The target is a putative gamma-glutamylcyclotransferase from Subdoligranulum sp. APC924/74.

Target sequence: MNNRPVFVYGTLMTGQCADNRLEGAVFAGPARLDGYALYDLGRYPGIVAQPGGTVWGELWYTDDQTVEQMDLYEEEGSLYRRSPVRVLCGGTLREAEAYVYLHEVQGEPWTERWHAR

Starting antibody Fv, numbered sequentially along each chain: VH: DVQLQESGPSLVKPSQTLSLTCSVTGDSITSRIWSWIRKFPGNRLEYMGYVSRDGNTYYNPSLKSRISITRDTSKNQYYLDLNSVTTEDTATYYCANDAGMYWGQGTLVTVSA VL: DIVLTQSPATLSVTPGNSVSLSCRASQSIKDYLHWYQQKSHESPRLLIKFASRLLSGIPSRFSGSGSGTDFTLSINSVETEDFGMYFCQQTKNNLWTFGGGTKLEIK

All structures and changes in binding described here are predictions, not measurements.

## Round 1: heavy R32N + A99S

The binder is altered by heavy R32N + A99S, and its predicted grip on the target loosens greatly. In the starting design, heavy R32 in CDR-H1 forms a salt bridge with target E75 and a hydrogen bond to the backbone of target L72. Heavy A99 in CDR-H3 also rests against that glutamate.

Asparagine lacks arginine's reach and charge, while serine adds a polar group to a small nonpolar contact. Either could disturb the fit around target E75, but the variant cannot be placed reliably, so its contacts are unknown. The starting design remains the running best.

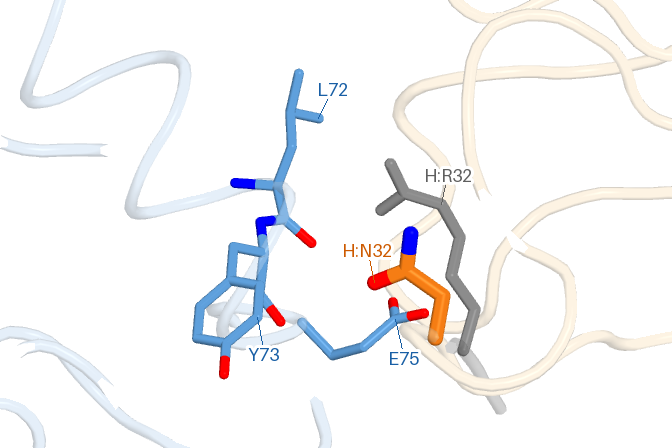
Heavy R32N beside target L72, Y73 and E75, with the old side chain in gray, the new one in orange and target residues in blue. Throughout, dashed lines are the polar contacts of just the one model drawn; some don't hold up in repeat predictions, and the text doesn't count them.

## Round 2: heavy D54T + light S56R

The heavy D54T + light S56R change seems, in the model, to hurt badly. Heavy D54 in CDR-H2 only grazes target L41, R43 and Y44, and light S56 in CDR-L2 just reaches target E68.

Threonine removes a negative charge near target R43, and arginine needs far more room than serine. Still, such faint contacts do not explain so large a loss, and no dependable bound structure emerges. Both mutations are dropped.

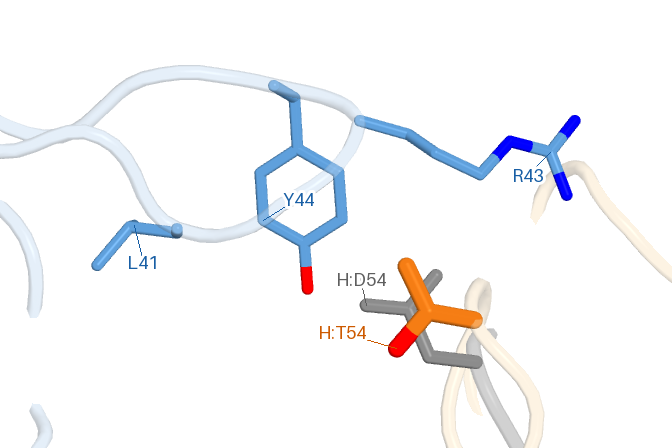
Heavy D54T with target L41, R43 and Y44.

## Round 3: light F50W

Predicted binding verdict for light F50W: much improved. The phenylalanine in CDR-L2 lies against target G77 and R81. Tryptophan keeps those contacts, extends to target L102 and adds a hydrogen bond to target E76.

Glycine has no side chain, so a flat ring can approach it closely. Tryptophan offers a broader ring and an NH donor that phenylalanine lacks, which probably suits a glycine with an acidic neighbor. This variant becomes the running best.

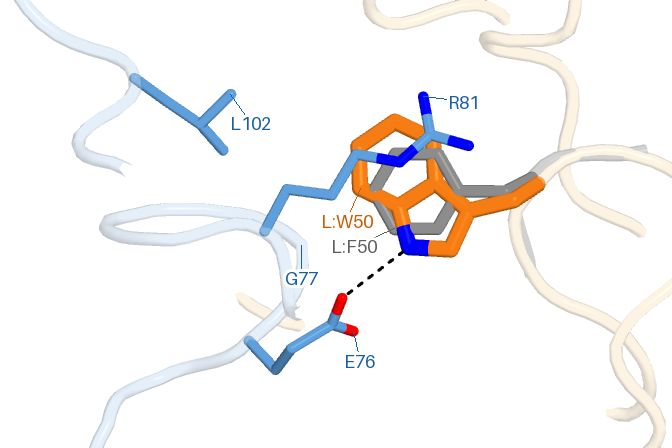
Light F50W with target E76, G77, R81 and L102.

## Round 4: heavy S31K + R53F

Heavy S31K + R53F is expected to weaken binding sharply. Heavy position 31 in CDR-H1 makes no lasting contact as either serine or lysine. Heavy R53 in CDR-H2 leans on target Y44 and L79, and forms hydrogen bonds with target R43 and the backbone of target Y73.

Phenylalanine preserves the packing, but the hydrogen bonds disappear and the binder shifts on the target. A rigid nonpolar ring may be a poor substitute for a flexible chain with a polar tip, although the pair does not isolate that effect. The running best is unchanged.

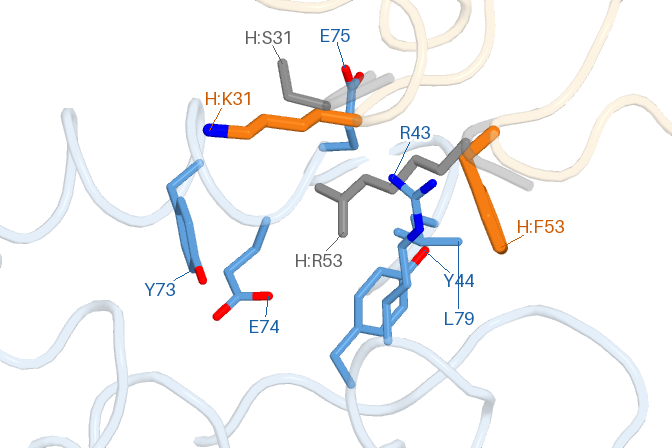
Heavy R53F and S31K with target R43, Y44, Y73, E74, E75 and L79.

## Round 5: heavy S31K + I33E + R53F

Heavy S31K + I33E + R53F in the binder is expected to lower affinity for the target greatly. This repeats the previous pair and adds a mutation in CDR-H1, where heavy I33 touches target L79 and makes a backbone hydrogen bond to target E75.

The model finds no trustworthy placement, so what the glutamate does here is unknown. It evidently fails to rescue the other two mutations, and the variant is set aside.

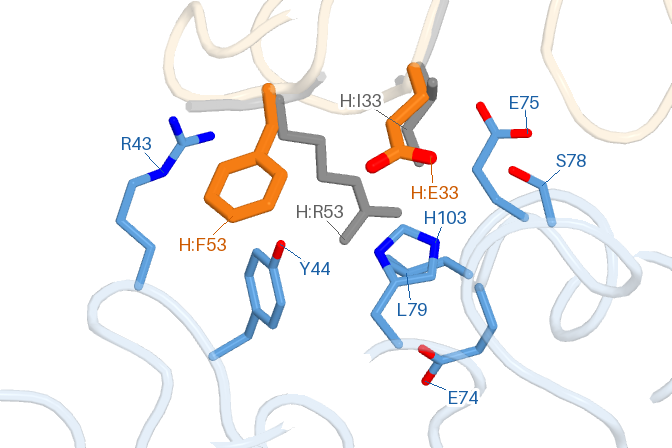
Heavy R53F and I33E, laid onto the earlier design's pose, with target R43, Y44, E74, E75, S78, L79 and H103.

## Round 6: heavy S31K + I33E + D98A

The binder is altered by heavy S31K + I33E + D98A, and its predicted grip tightens. Heavy E33 keeps the contact with target L79, now lies against target H103, and forms hydrogen bonds with target S78 and H103. In CDR-H3, heavy D98 had been hydrogen-bonded to target S78, whereas alanine only brushes target S78 and E75. Heavy K31 makes slight contact with target E75, and heavy R53 loses its hydrogen bonds to target R43 and Y73.

One reading is that heavy E33 takes over the bond to target S78, while removing the aspartate avoids crowding negative charges near an acidic loop. No mutation can be credited alone. Since this variant shares S31K and I33E with round 5, however, suspicion for that result falls on heavy R53F, or on placing E33 alongside D98. All three mutations enter the running best.

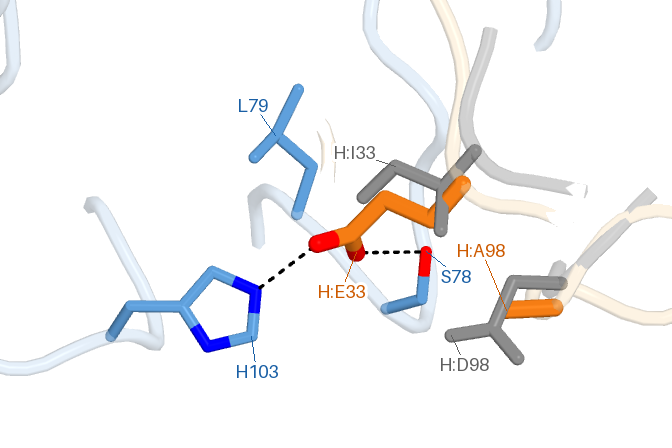
Heavy I33E and D98A with target S78, L79 and H103.

## Round 7: heavy R32H

The heavy R32H change seems to do little or nothing to predicted binding. Arginine's salt bridge to target E75 and its hydrogen bond to the target L72 backbone are lost. Histidine, however, stays against target E75 and hydrogen-bonds to it.

That bond apparently compensates, suggesting that this position can serve the glutamate without a full positive charge. The running best keeps arginine.

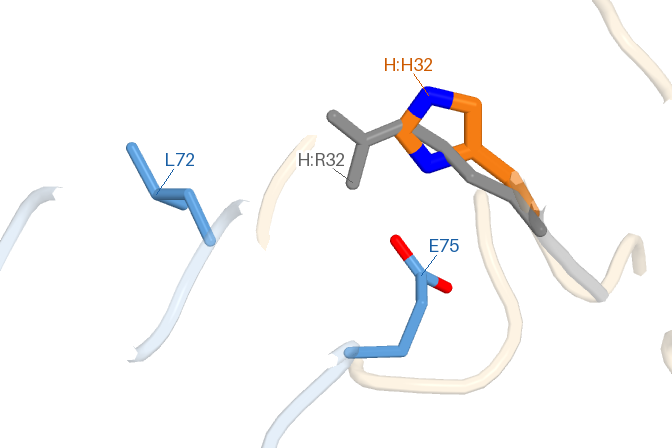
Heavy R32H with target L72 and E75.

## Round 8: heavy A99M

Predicted binding verdict for heavy A99M: about steady. In the running best, this alanine only skims target E75, E76 and S78. Methionine reaches target G77 and settles against it, but heavy Y102 loses its contact with target L72.

The gain and the loss plausibly cancel. There is room for a longer side chain, but no clear benefit, so alanine stays.

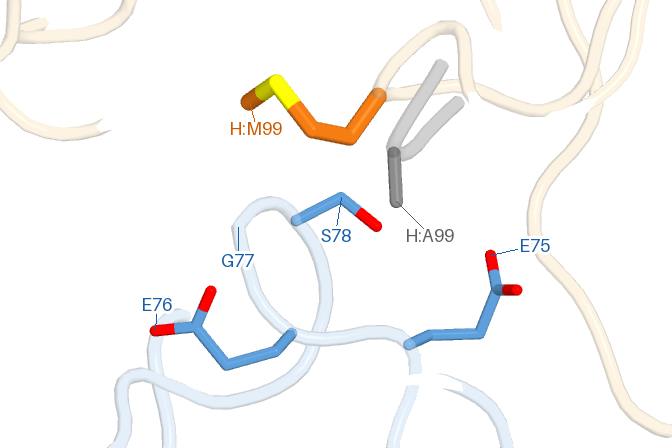
Heavy A99M with target E75, E76, G77 and S78.

## Round 9: heavy I29P + T30I

Heavy I29P + T30I is expected to improve binding. Neither original CDR-H1 residue makes steady contact with the target, and nor does the proline. The new heavy I30, though, nestles against target R43 and Y44. Next door, heavy K31 gains packing with target Y44 and Y73 and a salt bridge to target E74.

Isoleucine supplies a nonpolar surface suited to a tyrosine ring and the hydrocarbon stem of an arginine. Proline restricts the backbone and may hold the loop in a shape that presents heavy I30 and K31. Their separate contributions are unknown, and both join the running best.

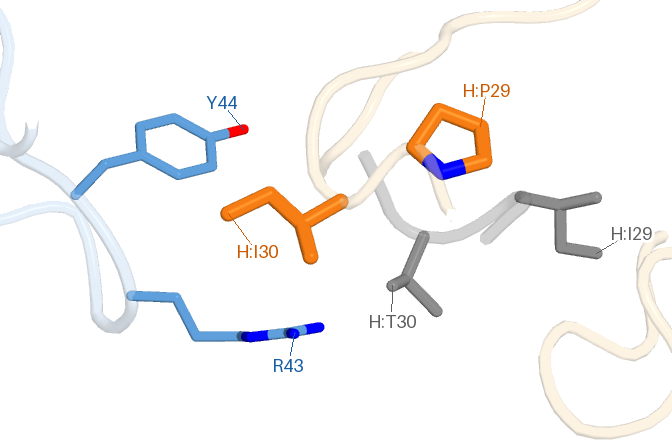
Heavy T30I and I29P with target R43 and Y44, the old binder laid onto the new pose.

## Round 10: heavy K31V + A98Q + light K49F

Heavy K31V + A98Q + light K49F in the binder is expected to lower affinity steeply. Heavy K31 lies among target Y44, Y73, E74 and L79, pairing its charge with the glutamate. Light K49, a framework residue, forms a salt bridge and a backbone hydrogen bond with target E76. Heavy A98 has only marginal contact with target E75 and S78.

Valine and phenylalanine cannot make those salt bridges, and glutamine needs more space than alanine. Removing positive charge opposite an acidic stretch is a likely cause, but the variant has no reliable pose to support this. It is discarded.

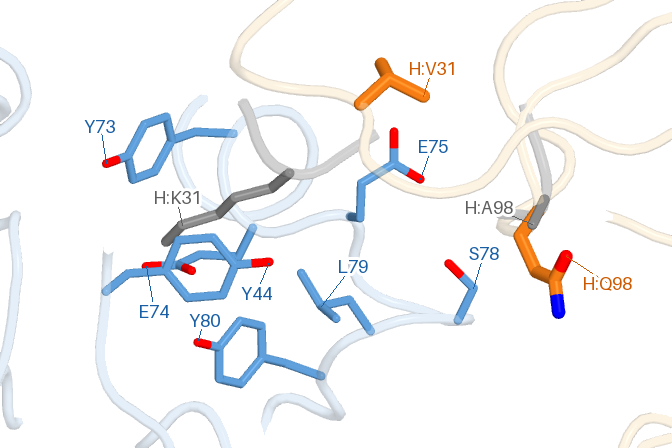
Heavy K31V and A98Q, laid onto the earlier design's pose, with target Y44, Y73, E74, E75, S78, L79 and Y80.

## Round 11: light K49S + W50F

The binder is altered by light K49S + W50F, and its predicted grip loosens. Serine keeps none of the lysine's bonds to target E76. Phenylalanine still covers target G77 and R81, but cannot donate tryptophan's hydrogen bond to that same glutamate. Heavy E33 also stops packing against target H103.

Weaker support for target E76 is the likely explanation. Round 3 already favors tryptophan on its own, so the lysine's share of this loss is uncertain. The running best retains both original residues.

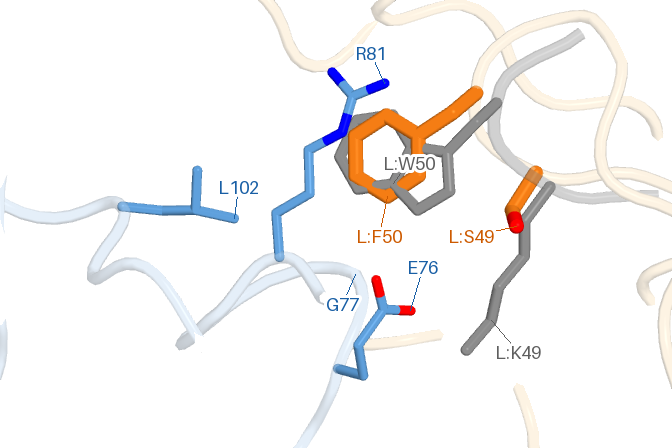
Light W50F and K49S with target E76, G77, R81 and L102.

## Round 12: heavy N97H

The heavy N97H change seems to hurt predicted binding. Asparagine in CDR-H3 both touches target E75 and hydrogen-bonds to it, while histidine keeps only the touch. Heavy A99 gains contact with target G77, but heavy I30 leaves target R43, and heavy K31 and R32 lose their salt bridges to target E74 and E75.

The bulkier ring probably displaces the acidic stretch enough to disturb its other partners. Histidine is tolerated against target E75 at heavy position 32, so geometry seems to matter as much as chemistry. Asparagine stays.

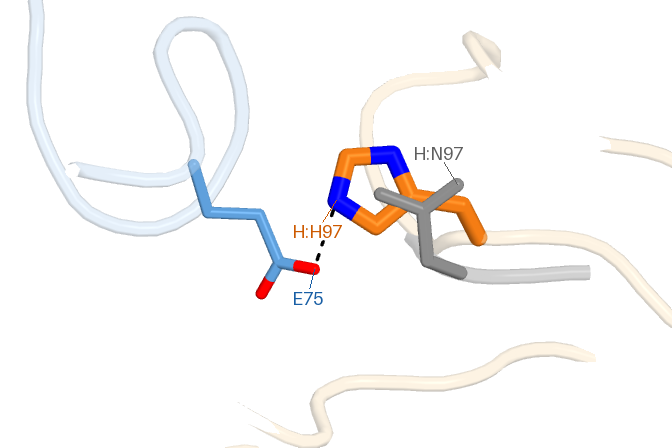
Heavy N97H with target E75.

## Round 13: heavy R32K + E33F + A98I

Predicted binding verdict for heavy R32K + E33F + A98I: much worsened. Lysine reproduces arginine's bonds to target L72 and E75. Isoleucine adds packing with target E75 and S78, plus a backbone hydrogen bond to the serine. Phenylalanine still meets target L79 and makes a backbone hydrogen bond to target E75, but gives up the glutamate's bonds to target S78 and H103. Elsewhere, heavy K31 leaves target L79, and light R53 loses its bond to the target R82 backbone.

Because the lysine preserves its contacts, the two bulky nonpolar residues are the likelier cause, though neither is isolated. Added packing apparently cannot replace the polar bonds around this loop. The running best stands.

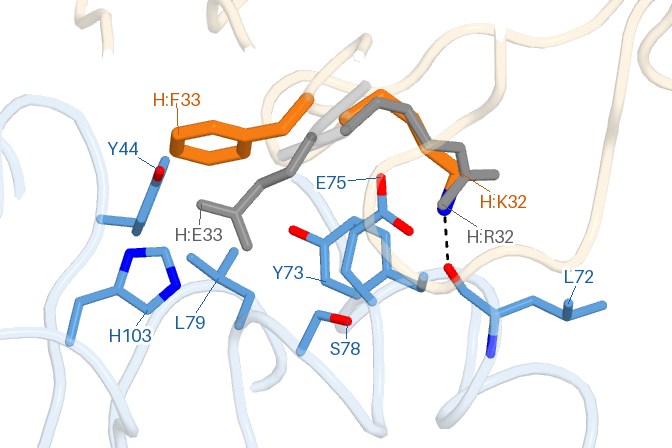
Heavy E33F and R32K with target Y44, L72, Y73, E75, S78, L79 and H103.

## Round 14: heavy Y102S

Heavy Y102S is expected to weaken binding. The CDR-H3 tyrosine rests on L72 in a target helix, and serine no longer reaches the target. Heavy A99 also loses contact with target E75.

A large ring probably helps shield the leucine from water and may steady its own loop, which serine is too small to do. Tyrosine is kept.

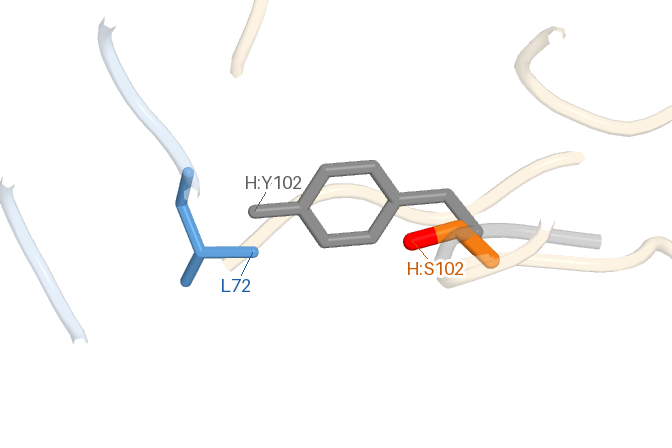
Heavy Y102S with target L72.

## Round 15: light R53D

Light R53D in the binder is expected to lower affinity for the target. This CDR-L2 arginine sits close to the like charges of target R81 and R82, but it also forms a salt bridge with target E76 and a hydrogen bond to the target R82 backbone.

Aspartate makes no stable contact at all. It appears too short to exploit the target's arginines, and its charge opposes target E76. Arginine's bonds seem to outweigh any repulsion, and it stays.

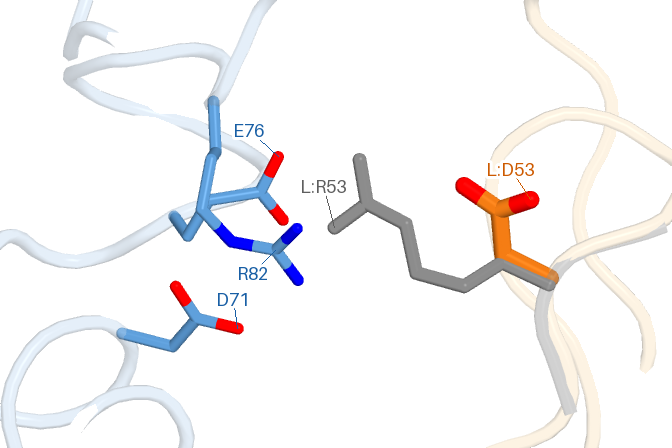
Light R53D with target D71, E76 and R82.

## Round 16: heavy I30Y + M101L

The binder is altered by heavy I30Y + M101L, and its predicted grip loosens. Tyrosine fails to hold isoleucine's contacts with target R43 and Y44. In CDR-H3, leucine only grazes target L72, where methionine had packed. Heavy R32 loses its salt bridge to target E75, and heavy A99 trades contact with that glutamate for target G77.

Both replacements have substantial nonpolar surface, so shape is the likely problem, though their effects cannot be separated. Neither is carried forward.

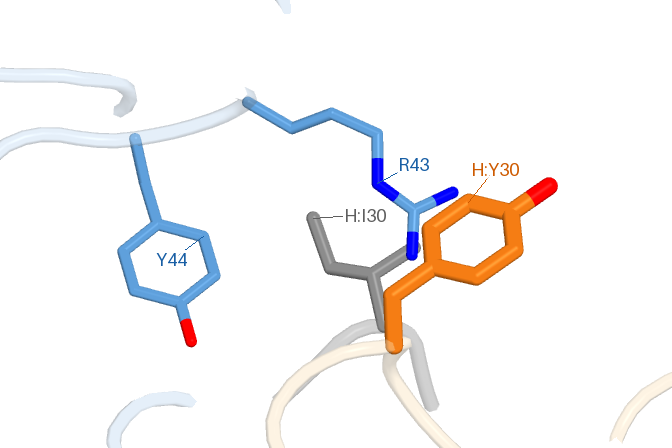
Heavy I30Y with target R43 and Y44.

## The final design

The overall best is the round 9 design, carrying heavy I29P + T30I + S31K + I33E + D98A and light F50W. It is predicted to bind far better than the start, with a confidently modelled interface.

Final sequences: VH: DVQLQESGPSLVKPSQTLSLTCSVTGDSPIKREWSWIRKFPGNRLEYMGYVSRDGNTYYNPSLKSRISITRDTSKNQYYLDLNSVTTEDTATYYCANAAGMYWGQGTLVTVSA VL: DIVLTQSPATLSVTPGNSVSLSCRASQSIKDYLHWYQQKSHESPRLLIKWASRLLSGIPSRFSGSGSGTDFTLSINSVETEDFGMYFCQQTKNNLWTFGGGTKLEIK

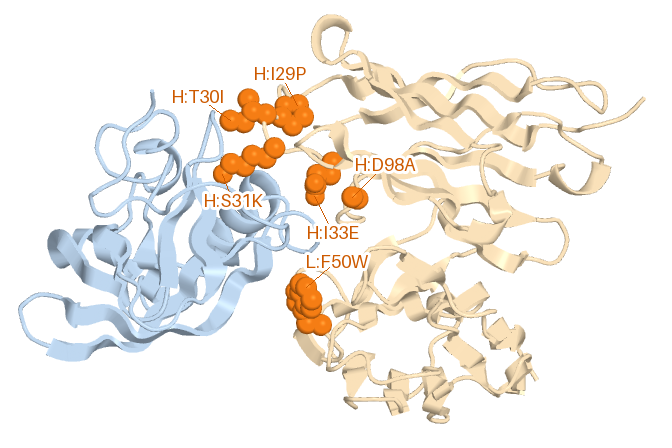
The whole final complex, with the target in pale blue, the binder in pale orange and side chains that differ from the start as orange spheres.

## What this target wants

The predictions favor positive charges and hydrogen-bond donors facing the target's acidic run. Heavy K31 pairs with target E74, heavy R32 and N97 with target E75, and light K49, W50 and R53 with target E76. Histidine can stand in at heavy 32, but compact asparagine is preferred at heavy 97. At light 50, tryptophan's combination of a donor and a broad ring over target G77 and R81 gives the clearest gain from a single mutation.

Around that run, the predictions favor nonpolar side chains of fitting shape: heavy I30 against target R43 and Y44, and heavy M101 and Y102 against target L72. Heavy R53 adds packing and polar bonds at target L41 and Y44. A glutamate at heavy 33 suits target S78 and H103. It arrives together with a small residue at heavy 98, just as heavy I30 arrives with P29, so these pairs are best kept together.

The predictions argue against stripping polar partners from the target's glutamates, reversing the charge at light 53 or shrinking heavy Y102. Phenylalanine at heavy 33 or 53 and larger replacements for heavy A98 also fare poorly, although they are tested only in combinations.